Recognition of HU-beta by a helical minibinder

HU-beta is a small bacterial protein that binds and bends DNA. The site addressed here combined a hydrophobic surface, formed by helices and strands, with a neighboring stretch rich in arginine.

Target sequence: MNKSELIDIIASKAEISKAAAGRAVEAITSGITDALAKGDTVTLVGFGTFDVRERAARKGRNPKTGVEIDIAASKVPGFRAGKTLKEAVNK

The starting binder, with 68 residues in three helices, was: SEETRRIAGAILQILFAAQARFLRLQAKENGDEELEKEIKRFSQTMTEAFSTENYPKAVEAMEEFSDQ

This is the structural model for those sequences.
């Protein structure tokens, strides 16, 4: 299924225009990204949960020079798939 | 049903897009070149999974990346 087909399904099921469905898809992507940037958790019951996880500070090595470098602690999104989603993709 | 599986796959593509967008912002803000390399490998795995409609692999990759 491609983006256009998904937009058509959303428009039909939600009884909205294709243009509005397209904006909803972009809003979902942006909304999750913005929530994670604030440190919020996004829970889609049955589908999954996005949270913010910390990646520890670590030592790296520049492969070009061989010089040891410090890599700062950072935040990364974690995803855990929900039961309904796992069942749907495996059927 | 096949329709249900394909809808779930399309939703996964949207969720991956959100995950990747945030990861790229973090890597850029921190100058984290190792994370950029990890995101590239993760994205390649996801692209392959979506192109072959291997949605279980897509779910596994998203969770495995999260556990690193």
């Amino acid at each position: 299924m491609n983006k256009s087909e998904l937009i058509d399904i959303i428009a039909s099921k939600a009884e909205i225009s294709k243009a509005a469905a397209g904006r909803a898809v972009e809003a979902i992507t942006s909304g999750i990204t913005d929530a994670l940037a604030k440190g919020d958790t996004v829970t889609l019951v049955g589908f999954g949960t996005f949270d913010v996880r910390e990646r520890a500070a670590r030592k790296g090595r520049n492969p070009k020079t061989g010089v040891e470098i410090d890599i700062a602690a950072s935040k990364v999104p974690g995803f855990r798939a929900g039961k309904t989603l796992k069942e749907a993709v495996n059927k | 049903s096949e329709e249900t599986r394909r809808i779930a796959g399309a939703i996964l593509q949207i969720l991956f897009a959100a995950q990747a967008r945030f990861l790229r912002l973090q890597a850029k803000e921190n100058g984290d070149e190792e994370l950029e390399k990890e995101i590239k490998r993760f994205s390649q795995t996801m692209t392959e999974a979506f192109s072959t409609e291997n949605y279980p692999k897509a779910v596994e990759a998203m969770e495995e990346f999260s556990d690193q």

Each trial applied mutations to the running best, which was at first the starting design. All structures and binding effects were computed, and would need confirming by experiment.

The first trial made Y55R and E63Y in the binder's third helix. Y55 had rested on target V89, while E63 had touched target R80, hydrogen-bonded to the A81 backbone and formed a salt bridge with K86. The predicted effect on binding was detrimental, and the pair was dropped. No reliable pose emerged, but losing either a hydrophobic contact or a charge pair could have been responsible.

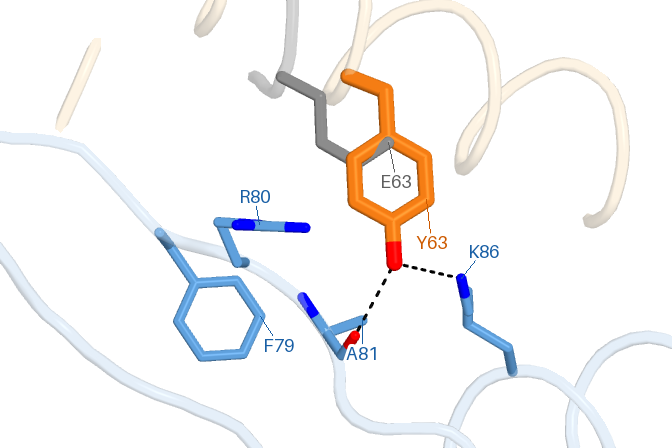
Binder E63Y is shown with the old side chain gray, the new one orange, and target F79, R80, A81 and K86 blue. Each close-up shows one of several predicted models, with close polar atoms joined by dashes; the text follows the consensus of the predictions, so the two can differ.

S51A changed a second-helix serine that had no steady contact with the target. It appeared to have no effect on predicted binding and was not kept. Alanine made no steady contact either, so the hydroxyl probably mattered little to the interface.

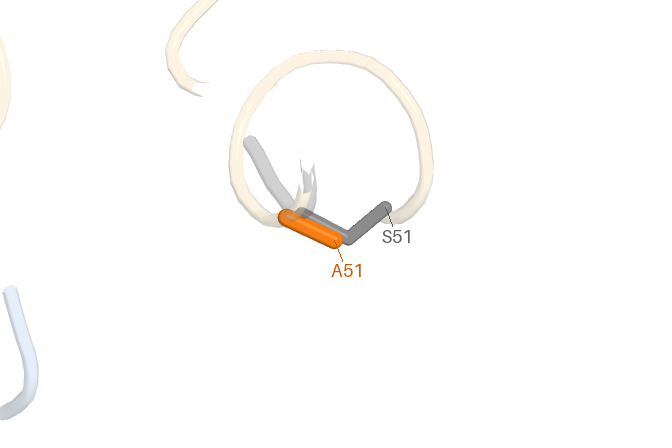
Binder S51A is shown with no target residue near enough to draw.

Next came I14L and S66A. In the first helix, I14 had packed against target L6, V25 and I28; in the third, S66 had touched target G78 and hydrogen-bonded to R53 and F79. Where both were made, computed affinity was preserved, and the running best stood. L14 lost target I28 and A66 touched only target R53, but a new hydrogen bond from binder Q19 to the target P77 backbone may have helped compensate.

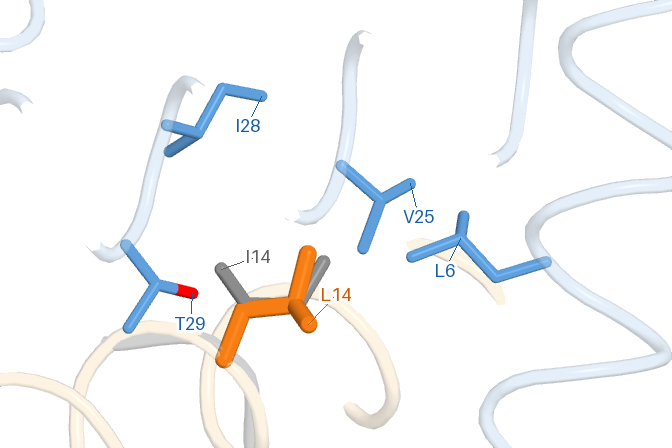
Binder I14L is shown with target L6, V25, I28 and T29.

R6K and Q26N shortened two first-helix residues. R6 had lain against target M1, and Q26 had hydrogen-bonded to the target K75 backbone. The resulting binder was predicted to be about as tight as the running best and was set aside. Both new side chains only grazed the target, a loss perhaps offset by a new salt bridge from binder D32 to target R55.

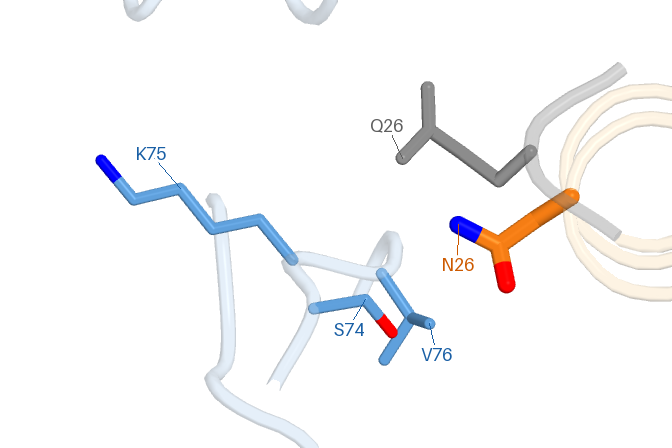
Binder Q26N is shown with target S74, K75 and V76.

Q13Y replaced a first-helix glutamine that had scarcely reached target M1. Its modelled effect on binding was neutral, and the running best was unchanged. The tyrosine spread over target M1, N2, K3 and L6, and binder F50 gained a backbone hydrogen bond with target M1. These added contacts did not explain the lack of benefit.

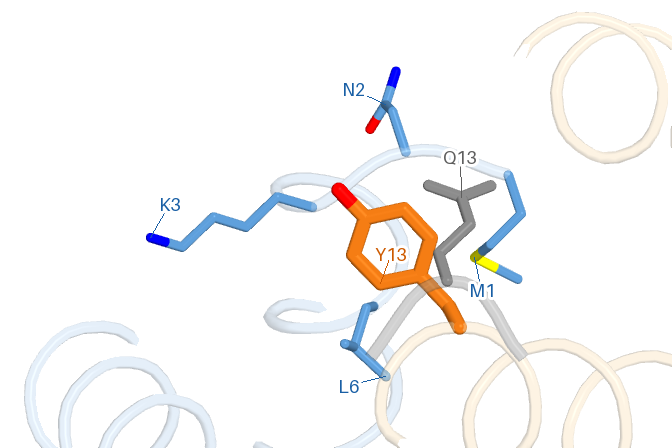
Binder Q13Y is shown with target M1, N2, K3 and L6.

I14K, R21M and L35I were tried together. I14 had sat among target L6, V25 and I28; R21 had paired with target E26, hydrogen-bonded to S30 and touched T33; L35 had skirted target R55, R58 and V76. The set appeared to impair predicted binding and was discarded. With no dependable pose, a charge placed among hydrophobic residues and a lost salt bridge were both plausible causes.

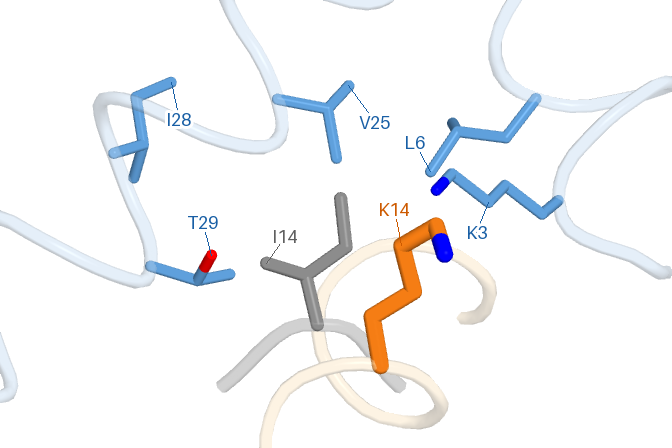
Binder I14K is shown with target K3, L6, V25, I28 and T29.

F22Q removed a first-helix ring that had packed against target L36, A37, V76 and P77. With this mutation, predicted affinity held level, and the running best kept its phenylalanine. Q22 retained only target P77, but binder D32 and L35 gained contacts with target R55, possibly making up the difference.

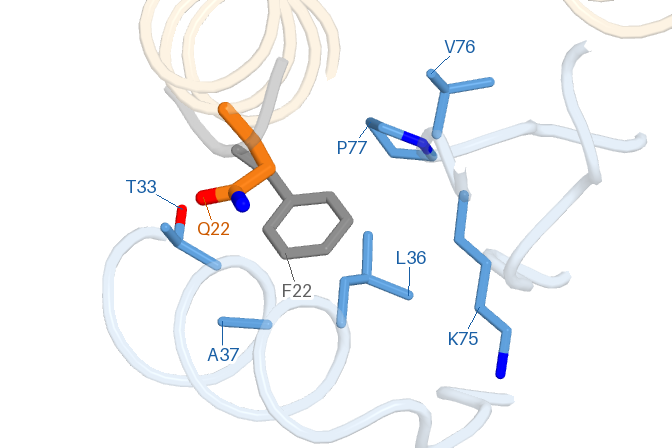
Binder F22Q is shown with target L36, A37, V76 and P77.

The pair evaluated next was Q19R and F22I. Q19 had rested on target F50 and P77, one helical turn from the binder's F22 ring. The variant was computed to bind more loosely than the running best and was dropped. It could not be placed reliably. Arginine may have suited this nonpolar surface poorly, although the branched isoleucine could also have contributed.

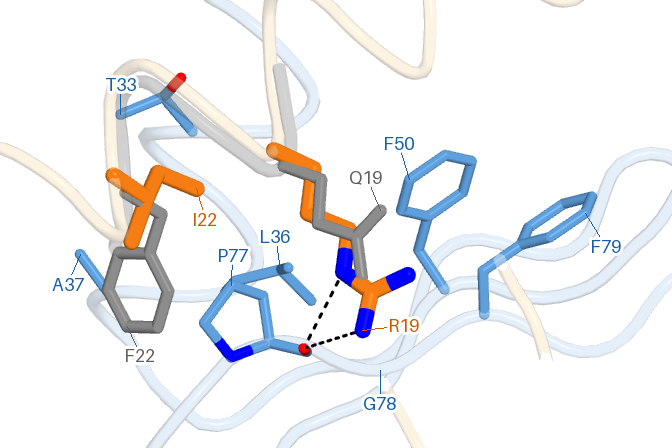
Binder F22I and Q19R are shown with target L36, A37, F50, P77 and F79.

Q19R was then combined with N30Q, at a first-helix asparagine that had only brushed target S74. The predicted effect was detrimental, and neither was retained. Again there was no trustworthy pose. Two setbacks sharing Q19R suggested that a positive charge was unwelcome beside target F50 and P77, though it was never tested alone.

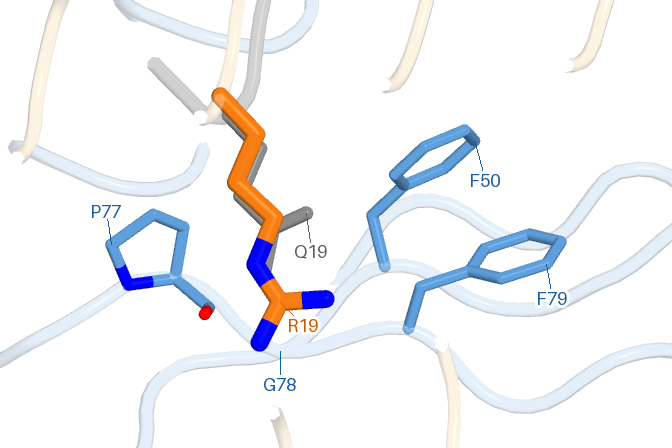
Binder Q19R is shown with target F50, P77, G78 and F79.

Q19Y replaced the same glutamine over target F50 and P77. It appeared to improve predicted binding and became part of the running best. Tyrosine kept both contacts and added a hydrogen bond to the target P77 backbone, although some packing on target V76 and L85 was lost elsewhere. Its ring probably suited the nonpolar surface while its hydroxyl satisfied a backbone group.

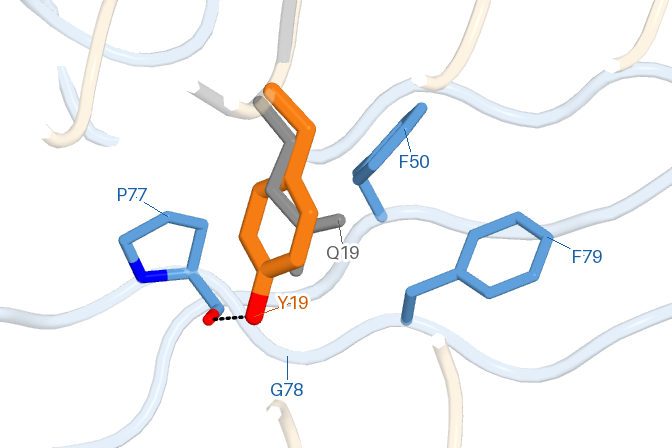
Binder Q19Y is shown with target F50, P77, G78 and F79.

A8L, F22V and E63Y followed. A8 had lightly touched target L85, A88 and V89; F22 had covered target L36, A37 and P77; E63 had engaged target F79, A81 and K86. Where all three were made, computed affinity fell sharply, and they were rejected. No credible pose was available to distinguish crowding at binder position 8 from reduced packing or the missing salt bridge.

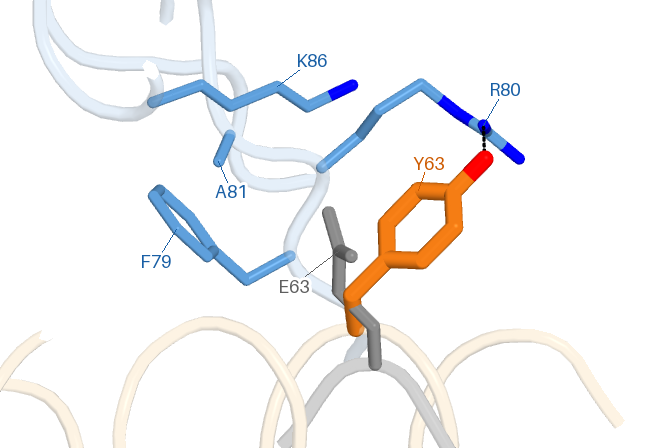
Binder E63Y is shown with target F79, R80, A81 and K86.

A17L and L25M altered first-helix residues in glancing contact with target T29 and T33, respectively. The resulting binder was modelled as roughly equal in affinity to the running best and was not adopted. Both contacts remained marginal, suggesting that these positions lay too far toward the rim for longer side chains to help.

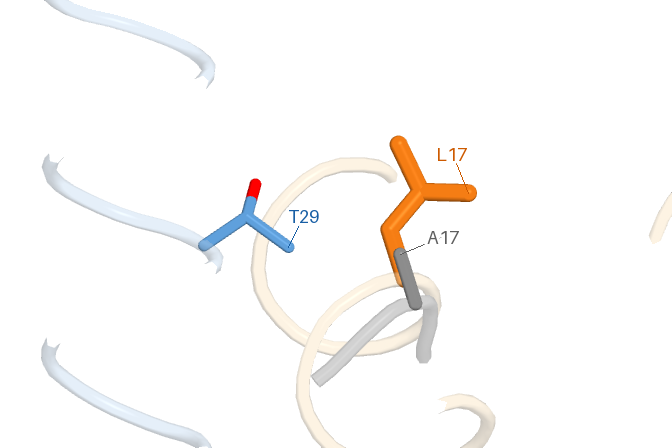
Binder A17L is shown with target T29.

E63Y and D67H replaced two acids in the third helix. E63 had bonded to target A81 and K86, while D67 only just reached target R53 in this design. The predicted effect was strongly detrimental, and both were discarded. No pose was reliable. Every combination containing E63Y had fared badly, consistent with a preference for acid near target K86, although its share was not isolated.

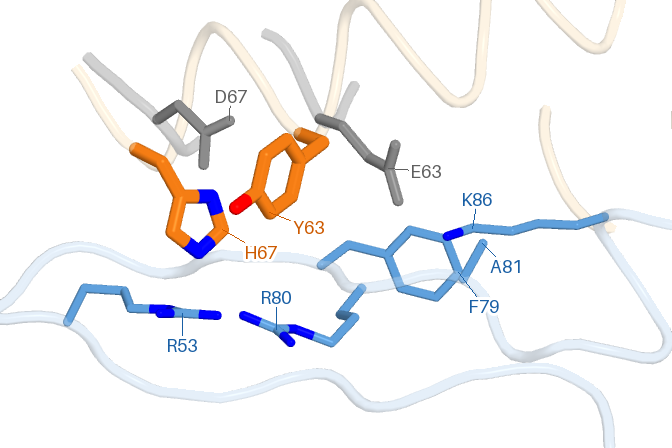
Binder E63Y and D67H are shown with target R53, R80, A81 and K86.

R6L and A8I made the first helix more hydrophobic. R6 had touched target M1, and A8 had lain near target L85, A88 and V89. The pair appeared to impair modelled binding and was dropped. The pose was uncertain, but isoleucine, like leucine before it, may have been too bulky at binder position 8; losing the arginine could also have mattered.

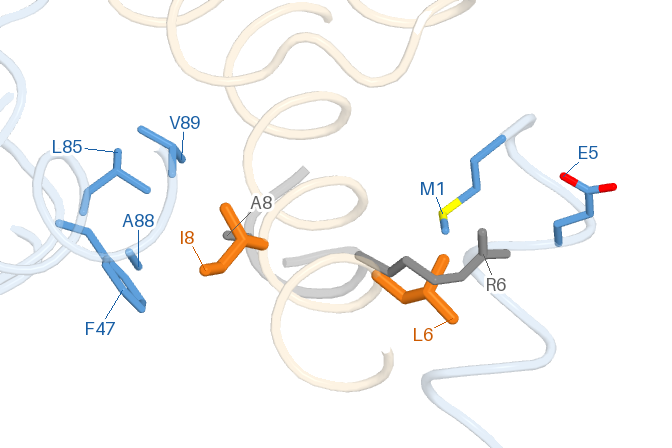
Binder A8I and R6L are shown with target M1, E5, L85, A88 and V89.

Q13Y returned alongside Y55F. Both old residues had hydrogen-bonded to the target M1 backbone, and Y55 had also touched target V89. With these mutations, predicted affinity climbed, and both were carried forward. Y13 lay against target N2, K3 and L6, and F55 against target M1 and V89, suggesting that aromatic packing outweighed the lost hydrogen bonds. Since Q13Y alone had been neutral in an earlier design, the gain may have depended on Y55F or on the changed background.

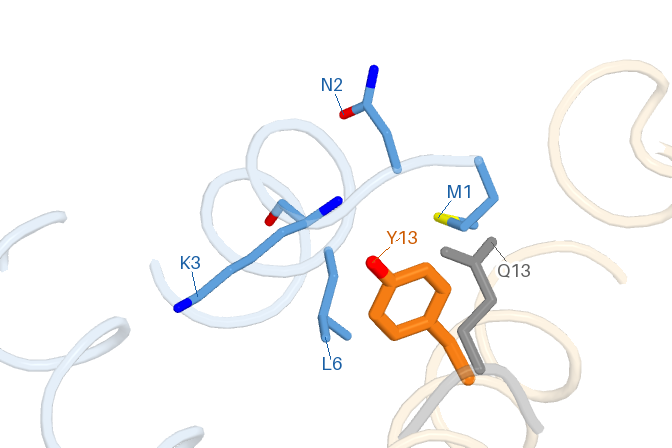
Binder Q13Y is shown with target M1, N2, K3 and L6.

I7E and Q26S were evaluated in the first helix, where I7 had leaned on target K13 and Q26 now only skimmed target K75 and V76. The variant was predicted to bind more tightly than the running best and replaced it. E7 kept the contact with target K13 and added a salt bridge, while S26 hydrogen-bonded to the target K75 backbone. Either polar pairing could have supplied the gain.

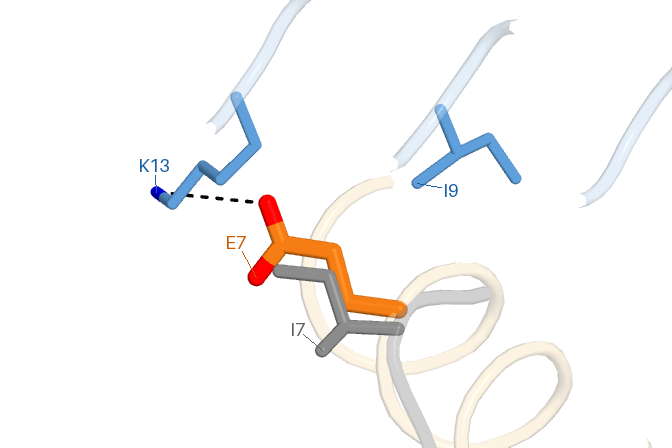
Binder I7E is shown with target I9 and K13.

T4I, L23A and L35Y spanned the first two helices. T4 had grazed target A88, L23 had packed against target V76 and P77, and L35 against target R55. Their computed effect on binding was favorable, and all three were kept. I4 remained peripheral, A23 retained target P77, and Y35 reached both target R55 and V76. The smaller alanine may have made room for the ring, but the contributions were not separated.

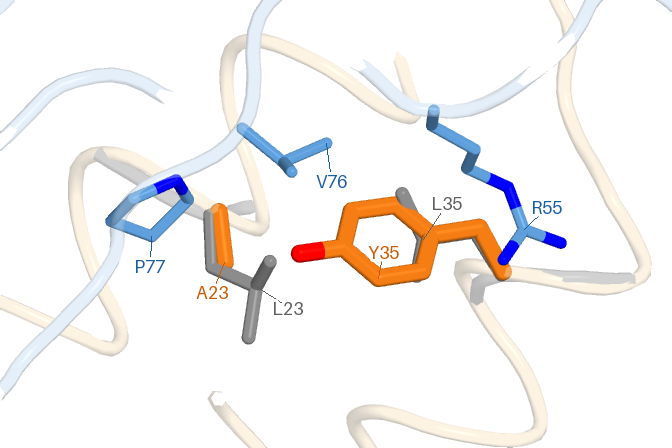
Binder L35Y and L23A are shown with target R55, V76 and P77.

E38A and P56A replaced a second-helix glutamate paired with target R55 and a third-helix proline resting on target V89. They appeared to impair predicted binding severely and were rejected. No convincing pose was found. Alanine could not have maintained the salt bridge, while removing proline might have altered packing or the start of its helix.

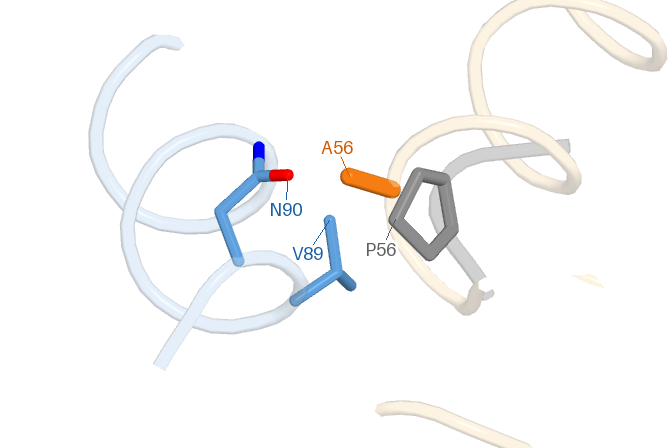
Binder P56A, laid onto the earlier design's pose, is shown with target V89 and N90.

P56A was also combined with A8G and E53D. A8 had packed against target A88 and V89, P56 against V89, and loop residue E53 had sat near the like-charged target E5. Where these were made, modelled affinity was preserved, and the running best stood. G8 and A56 made only faint contact, while D53 hydrogen-bonded to the target M1 backbone. Tolerance of P56A here pointed to E38A as the likelier cause of the preceding loss, unless the new partners compensated.

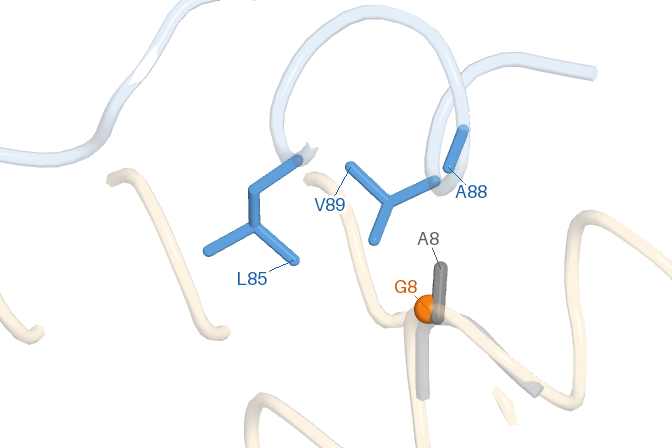
Binder A8G is shown with target L85, A88 and V89.

The best design overall came from the seventeenth trial and carried T4I, I7E, Q13Y, Q19Y, L23A, Q26S, L35Y and Y55F. It was predicted to bind far better than the starting design, with a confidently modelled interface.

Final sequence: SEEIRREAGAILYILFAAYARFARLSAKENGDEEYEKEIKRFSQTMTEAFSTENFPKAVEAMEEFSDQ

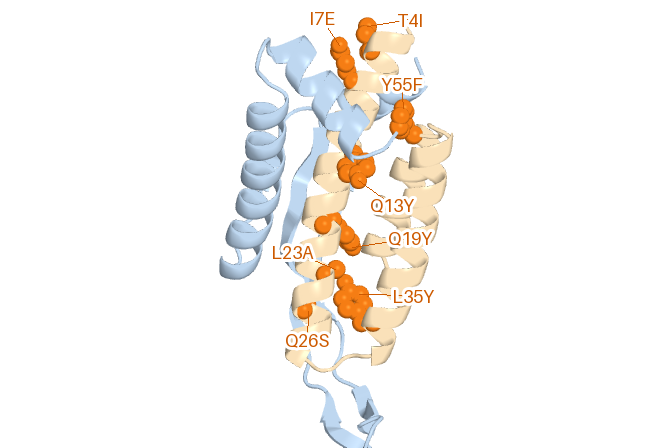
The final complex is shown with the target pale blue, the binder pale orange, and side chains differing from the start as orange spheres.

The predictions favored a hydrophobic face on the binder's first helix, with I11 on target F47, I14 among target L6, V25 and I28, and L15 on target F50 and F79. Binder Y19, combining ring packing with a backbone hydrogen bond, was the only improvement traced to a single mutation. Aromatic residues at binder positions 13, 35 and 55, and small ones at 23 and 26, were favored within combinations.

Around that core, the favored design matched the target's charges: binder E7 with target K13, D32 and E38 with target R55, E63 with target K86, D67 with target R53 and R80, and R21 with target E26. On the evidence of combined mutations, the predictions argued against positive charges at binder positions 14, 19 and 55, bulky side chains at 8, and removal of the acids at 38 and 63.